Designing a minibinder against a DUF465 domain-containing protein

The starting design is a 71-residue, three-helix minibinder that lays its first two helices against a DUF465 domain-containing protein from Myxococcota. None of these binders has been made or tested; all structures and binding effects are computed.

Target sequence: MTREATRMSPRRQSMARTRRSSDPEFLMSRLEKKHSKLDSRVSELTERPYLTPAEQMEARRLKKKKLELKDQLRQMRSD

Starting design: SPPLNLVRWYMRDLEDAIALAREFGMSKESLLDVYDDGEDDLDFVEEHASPGMVRRYKSLLKQVQELIEAQ

Folding the sequences together gives this model.
């Protein structure tokens, strides 16, 4: 007879988006994805038999950023 | 706030990449990765950061784009 709405109300959608975007679990997922992307970029560079000096510097930058994200993930998990 | 801390980290990452590219050079492939990654995060930045921070973030992305085009 009556069908249930399959979409969230505008107010509920807004609250869900806000909670989801600032929710620690959502932030952790975002950090994990970023860490995985950095890992892939490092792997792509280091798979080569030879890196130019500029590529060596970029790989070092990416490895540092990877460690920074891992530290952030560790802090969020211990909270 | 945790979301703003992440935005600041994103901005620092772009700043570091730009500085490295200007001082030592960076391949077009690496610059494209930096740009794509930064563009992927723009929605998050726009949601959580002040208008001033958003303007700065977009300015950083434009600088990466200019470095790519200068190749």
């Amino acid at each position: 007879m009556t069908r249930e709405a399959t979409r969230m109300s505008p107010r509920r959608q807004s609250m869900a988006r806000t909670r989801r975007s600032s929710d620690p679990e959502f932030l952790m997922s975002r950090l994990e994805k970023k860490h995985s992307k950095l890992d892939s970029r490092v792997s792509e560079l280091t798979e080569r038999p030879y890196l130019t000096p500029a590529e060596q510097m970029e790989a070092r930058r990416l490895k540092k950023k990877k460690l920074e994200l891992k530290d952030q993930l560790r802090q969020m998990r211990s909270d | 706030s945790p979301p703003l801390n992440l935005v600041r980290w994103y901005m620092r990452d772009l700043e570091d990449a730009i500085a490295l590219a200007r001082e030592f050079g960076m391949s077009k492939e690496s610059l494209l990765d930096v740009y794509d990654d930064g563009e992927d995060d723009l929605d998050f930045v726009e949601e959580h950061a002040s208008p001033g921070m958003v303007r700065r973030y977009k300015s950083l992305l434009k600088q990466v784009q200019e470095l790519i085009e200068a190749q």

On binder helix 1, L6, W9 and Y10 lie against a patch that includes target R30, L31, K34 and K65, while L20 and F24 meet target M57. On helix 2, D37 and D41 form salt bridges with basic target residues, F44 rests on target F26, L27 and R30, and E47 and H48 hydrogen-bond to target S21. Each trial mutates the best binder so far, called the incumbent.

1. Binder R12 grazes target K65, and binder F44 rests on target F26, L27 and R30. Does R12→L with F44→R improve binding, or is it a liability? Prediction: It's a severe liability, and the pair is dropped. No reliable pose emerges. Replacing an aromatic ring with a positive charge beside target R30 is a plausible cause, but either mutation could be responsible.

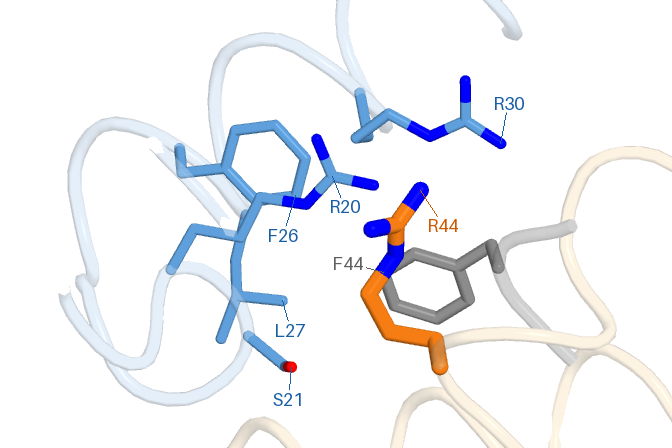
F44→R is shown with the old side chain gray, the new one orange, and target R20, S21, F26, L27 and R30 blue. Throughout, dashed lines are the polar contacts of just the one model drawn; only those that persist from model to model count as bonds in the text.

2. On helix 1, binder L6 touches target R30 and L31, while binder Y10 hydrogen-bonds to target R30 and leans on K34. What happens to affinity when L6→N and Y10→S are introduced? Prediction: Affinity holds about steady, and the incumbent stays. N6 still touches target L31 and hydrogen-bonds to Q72, whereas S10 hardly reaches target K34. The new bond may offset the lost contacts.

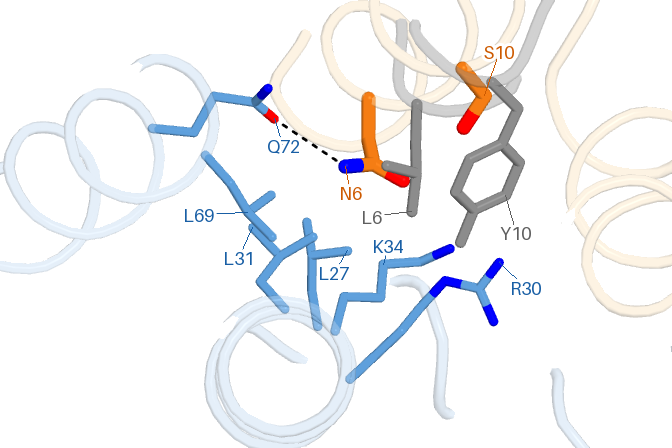
L6→N and Y10→S are shown with target R30, L31, K34 and Q72.

3. Binder Y10 thus still spans target R30 and K34. Is Y10→N favourable or unfavourable for binding? Prediction: Favourable, and the variant becomes the incumbent. N10 hydrogen-bonds to target K34, and binder L6 gains contact with target L27 and K34. The compact amide may supply a polar partner while letting the neighbouring leucine settle in.

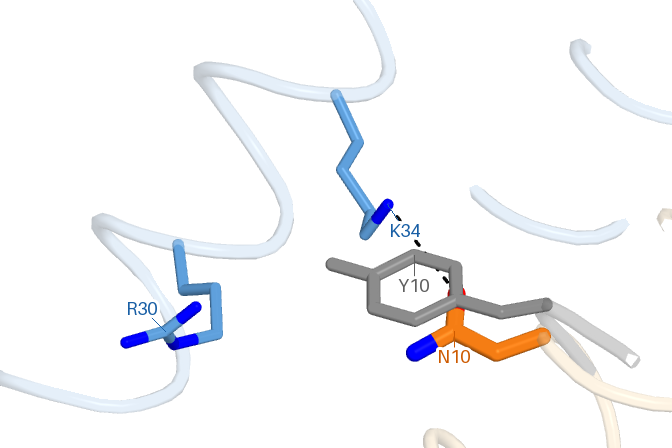
Y10→N is shown with target R30 and K34.

4. Binder L6 now nestles among target L27, R30, L31 and K34. What is the expected affinity change for L6→I? Prediction: A decrease, so leucine stays. I6 reaches only target L27 and L31, and binder N10 loses its bond to target K34. Isoleucine branches closer to the backbone, which probably fits this site less well.

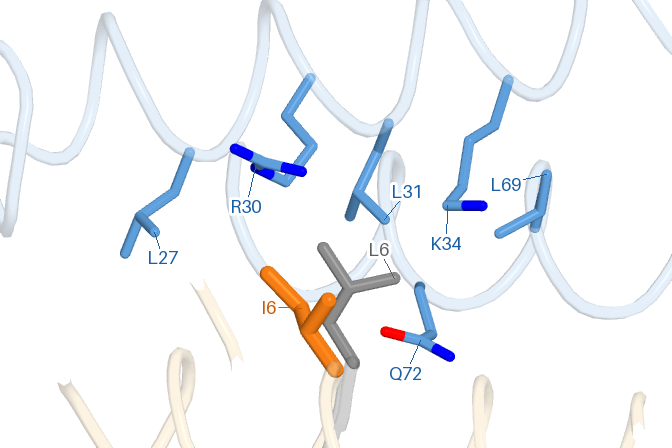
L6→I is shown with target L27, R30, L31 and K34.

5. At opposite ends of helix 1, binder P2 touches target M76 and binder F24 touches target A54 and M57. Would one anticipate weaker binding from P2→V with F24→W? Prediction: Yes, weaker binding is anticipated, and neither is kept. V2 adds contact with target L27, and W24 with target P53, but binder L6 leaves target L27 and binder N10 loses its hydrogen bond. Gains at the ends may unsettle the contacts between them.

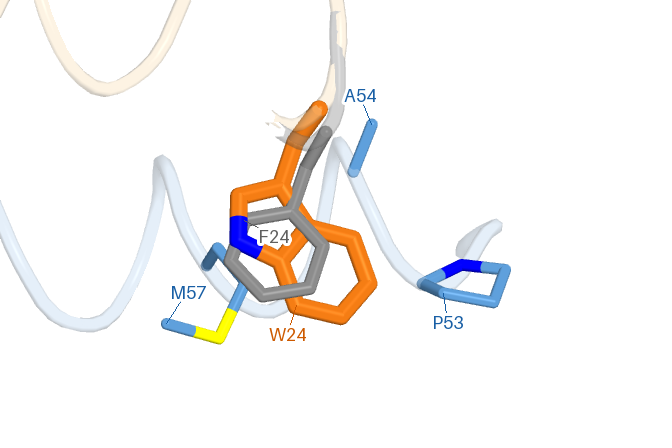
F24→W is shown with target P53, A54 and M57.

6. Binder L6 contacts target L27, R30, L31 and K34, and binder M26, in a loop, lies against target E58. Does L6→V with M26→Q damage the interface? Prediction: Yes, binding likely suffers greatly, and the incumbent stands. Q26 hydrogen-bonds to target E58, but V6 retains only target L31. Valine's short, branched shape is a likely culprit, although the mutations are not separated.

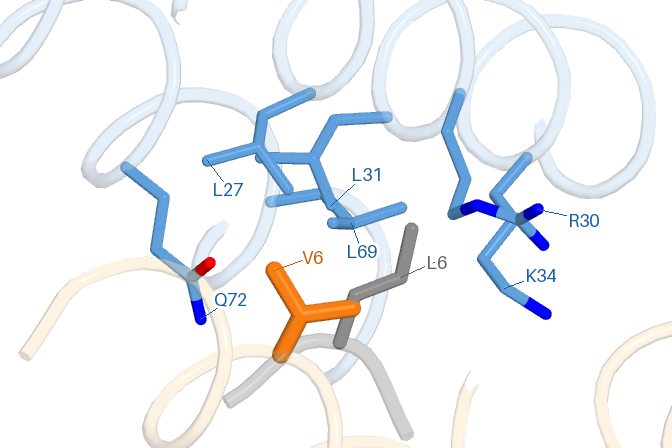
L6→V is shown with target L27, R30, L31 and K34.

7. On helix 2, binder D40 only brushes target R30. Does D40→E improve binding, or is it a liability? Prediction: It improves binding and is carried forward. E40 forms salt bridges with target K33 and K37. The extra methylene apparently brings the same negative charge within reach of these lysines.

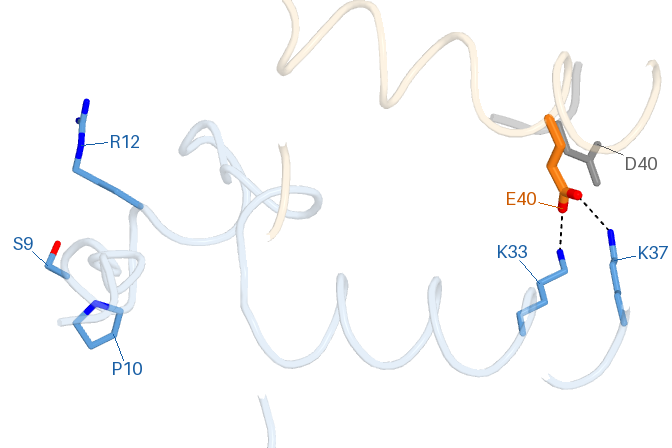
D40→E is shown with target K33 and K37.

8. With E40 in place, binder L6 still sits among target L27, R30, L31 and K34. What happens to affinity when L6→I is introduced now? Prediction: Affinity falls sharply, and leucine remains. I6 loses target R30 and K34, while binder W9 and N10 lose hydrogen bonds to target K65 and K34, respectively. Shape again seems to matter beyond hydrophobicity.

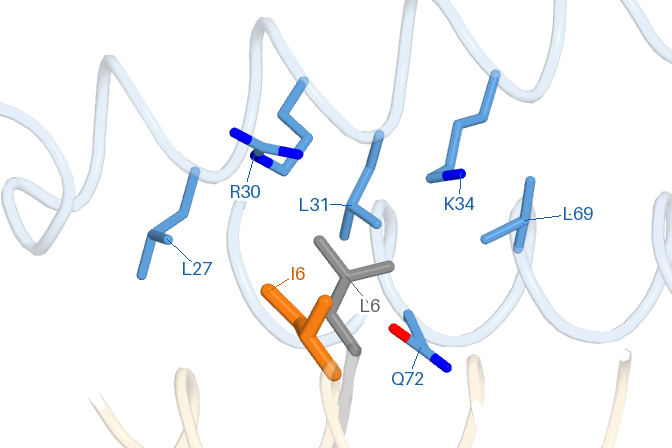
L6→I is shown among target L27, R30, L31, K34, L69 and Q72.

9. Binder H48, on helix 2, hydrogen-bonds to target S21 and touches S22. Is H48→N favourable or unfavourable? Prediction: Neither; it looks neutral, and histidine is retained. N48 gives up target S22 but preserves the bond to S21, suggesting that a small amide can fill the ring's polar role.

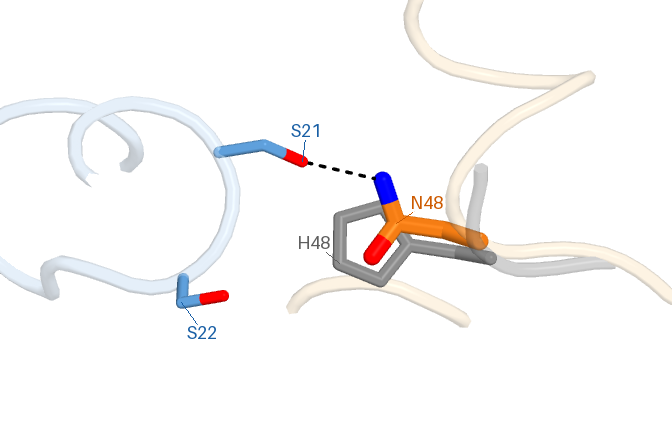
H48→N is shown with target S21 and S22.

10. Binder A21, on helix 1, has no lasting target contact, while binder H48 engages target S21 and S22. What is the expected affinity change for A21→G with H48→Q? Prediction: A decrease, so both are discarded. Q48 touches target S21 without hydrogen-bonding, and G21 remains out of steady contact. The missing bond, glycine's tendency to loosen helices, or both could explain this.

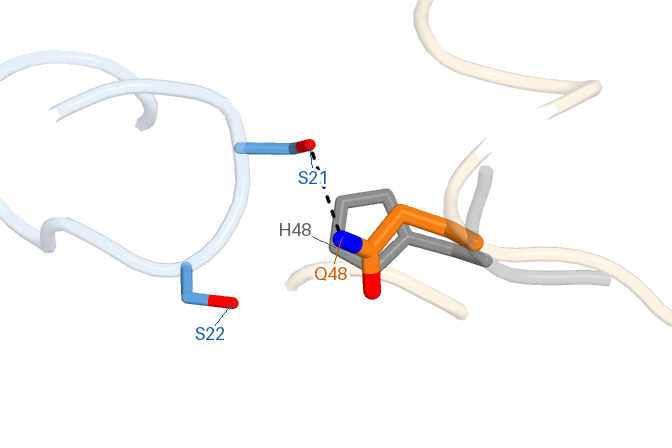
H48→Q is shown with target S21 and S22.

11. Binder E47, on helix 2, also hydrogen-bonds to target S21. Would one anticipate the E47→D variant to bind less well than the incumbent? Prediction: Yes, weaker binding is anticipated, and glutamate stays. D47 merely skims target R17, T18 and S21, and binder D37 loses a salt bridge to target R41. Aspartate is probably too short to maintain the hydrogen bond.

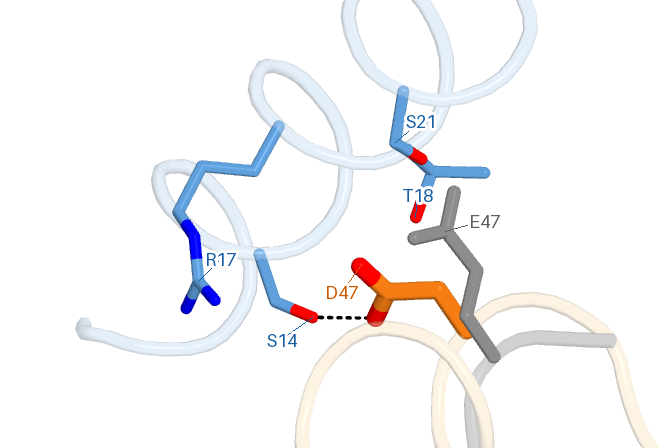
E47→D is shown with target S14, R17, T18 and S21.

12. Binder R12, on helix 1, makes only glancing contact with target K65 and E68. Does R12→W damage the interface? Prediction: Yes, binding likely suffers badly, and arginine is kept. W12 presses against both residues, but binder W9 loses its hydrogen bonds to target K65, and binder L6 leaves target L27. The bulky ring may displace its neighbours, and it removes a charge complementary to target E68.

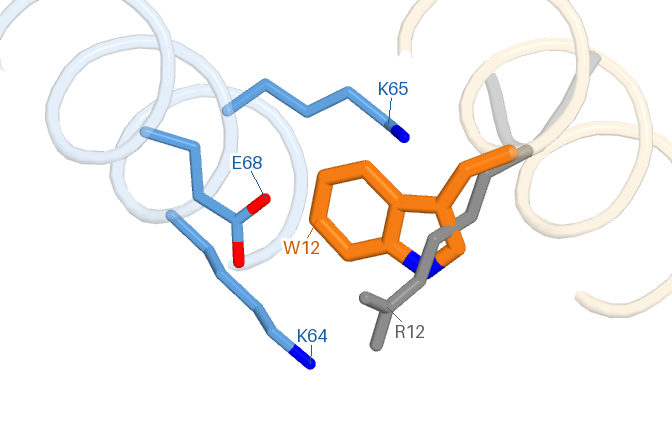
R12→W is shown with target K64, K65 and E68.

13. Binder W9 lies against target K34, L38, K65, E68 and L69, and hydrogen-bonds with K65. Does W9→K improve binding, or is it a liability? Prediction: It's a major liability, and the incumbent stands. K9 contacts only target Q72, and binder N10 loses its bond to target K34. The nearby target lysines probably repel the added positive charge.

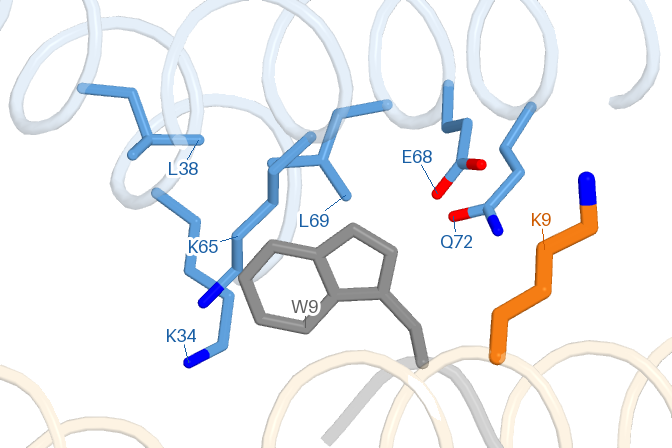
W9→K is shown with target K34, L38, K65, E68, L69 and Q72.

14. Binder W9 still occupies that broad patch, and further along helix 1, L20 touches target M57 and E58. What happens to affinity when W9→S and L20→I are introduced? Prediction: Affinity rises, and both join the incumbent. S9 hydrogen-bonds to target K65 and E68, and I20 rests on target M57 and R61. Binder N10 switches its bond to target K65, while binder N5 and L6 engage target Q72. A small polar residue may let the helix reseat, though neither mutation can be credited alone.

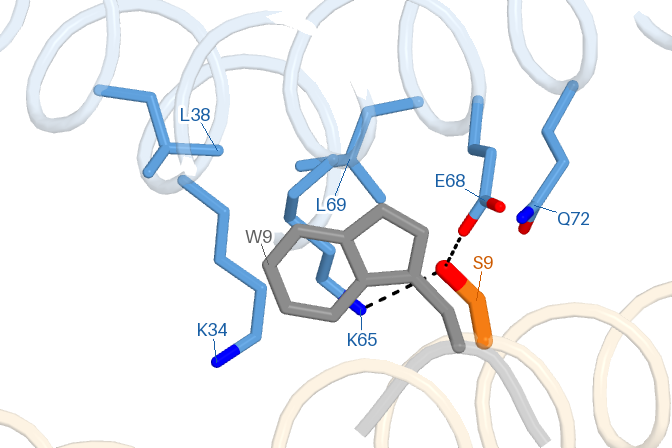
W9→S is shown with target K34, L38, K65, E68, L69 and Q72.

15. Binder L6 now touches target R30, L31 and K34 and bonds through its backbone to Q72; binder L32, on helix 2, has no consistent target contact. Is L6→I with L32→E favourable or unfavourable? Prediction: Unfavourable, and neither is adopted. The binder shifts, leaving I6 against target L27 and Q72 and bringing binder R12 near the like-charged target K64. E32 finds no partner. This resembles the earlier isoleucine results, though E32 may contribute.

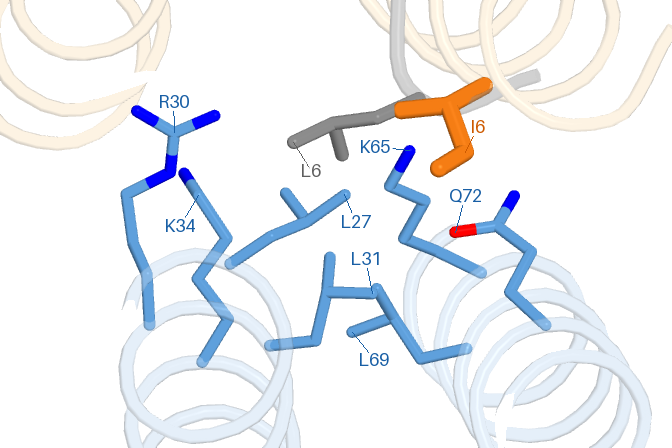
L6→I is shown with target L27, R30, L31, K34 and Q72.

16. Binder F24 covers target A54 and M57, and binder D41 forms salt bridges with target R30 and K34. What is the expected affinity change for F24→N with D41→N? Prediction: A decrease, leaving the incumbent unchanged. The pose moves, N24 touches only target A54, and N41 has just a hydrogen bond to target K34. Losing hydrophobic cover and losing charge pairing could each be costly.

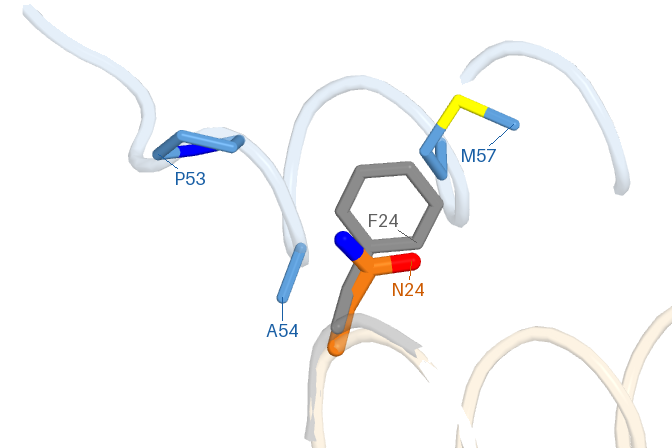
F24→N is shown with target P53, A54 and M57.

17. Binder E69, on helix 3, makes no sustained contact with the target. Would one anticipate weaker binding from E69→Q? Prediction: No, comparable binding is anticipated, and the incumbent stays. Q69 is equally uninvolved, so this charge probably matters little to the interface.

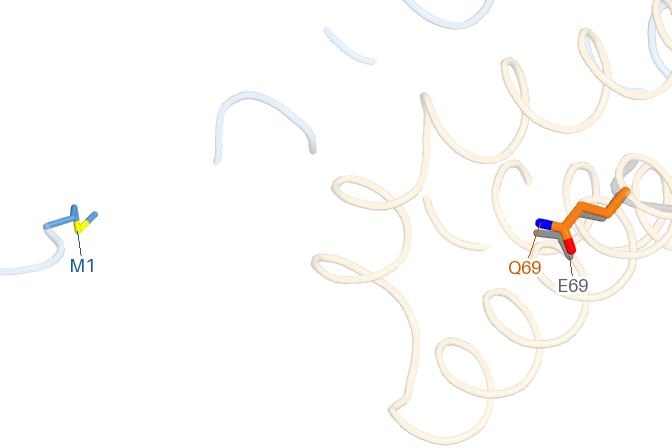
E69→Q is shown with target M1.

18. Binder S9 hydrogen-bonds to target K65 and E68, while binder E40 by now only grazes target R30 and K34. Does S9→T with E40→D damage the interface? Prediction: No, binding likely holds, though the pair is not adopted. T9 touches target K65 and hydrogen-bonds to E68 and Q72, and D40 brushes target R30. Threonine preserves a hydroxyl, and shortening E40 may cost little because its salt bridges are already absent.

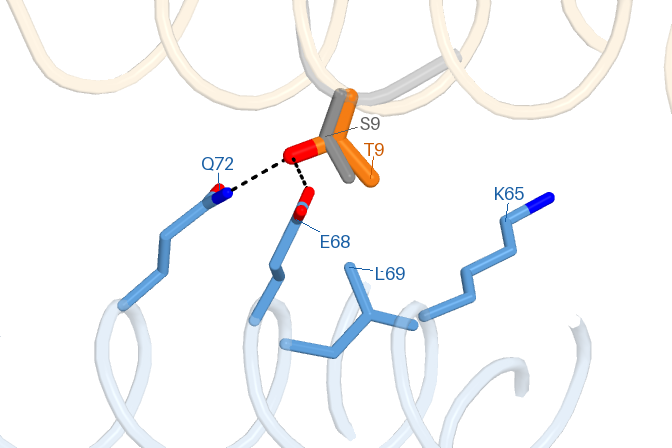
S9→T is shown with target K65, E68, L69 and Q72.

The best design overall comes from trial 14. It carries W9→S, Y10→N, L20→I and D40→E, has a confidently modelled interface, and is predicted to bind far better than the starting design.

Final design: SPPLNLVRSNMRDLEDAIAIAREFGMSKESLLDVYDDGEEDLDFVEEHASPGMVRRYKSLLKQVQELIEAQ

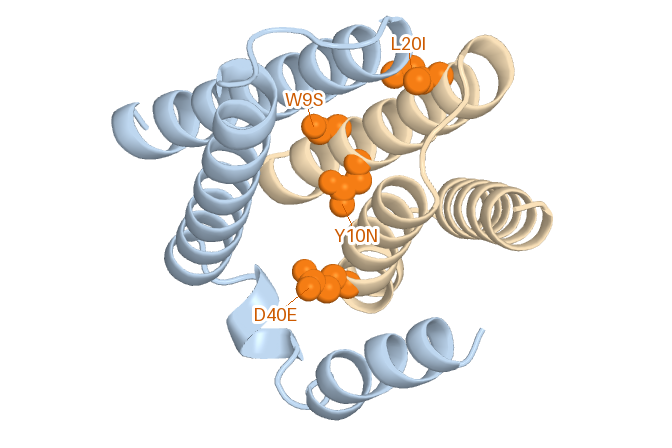
The final complex is shown with the target pale blue, the binder pale orange, and side chains that differ from the start as orange spheres.

Against this largely basic surface, the predictions favour acidic and small polar side chains set between well-fitted hydrophobic ones. On binder helix 1, that means leucine at 6 against target R30, L31 and K34, a small hydroxyl at 9 near target K65 and E68, and asparagine at 10 within reach of a target lysine. Binder I20 and F24 cover target M57, although the benefit of I20 is seen only together with S9. In the final model, binder R12, D13 and D16 pair with target E68, R61 and K64, respectively.

On helix 2, the favoured design sets acidic D33, D37 and D41 against target R30, K34, K37 and R41, and aromatic F44 against target L27 and R30. Position 47 appears to need glutamate's reach to target S21, and position 48 accepts histidine or asparagine. Glutamate at 40 seems to help when it can reach the target's lysines.

The predictions argue against isoleucine at binder position 6, and probably valine too, as well as lysine at 9, tryptophan at 12 and aspartate at 47. Replacing binder F24, D41 or F44 also looks risky, though that evidence comes only from paired mutations. Added bulk does not appear to pay when it costs neighbouring residues their packing and hydrogen bonds.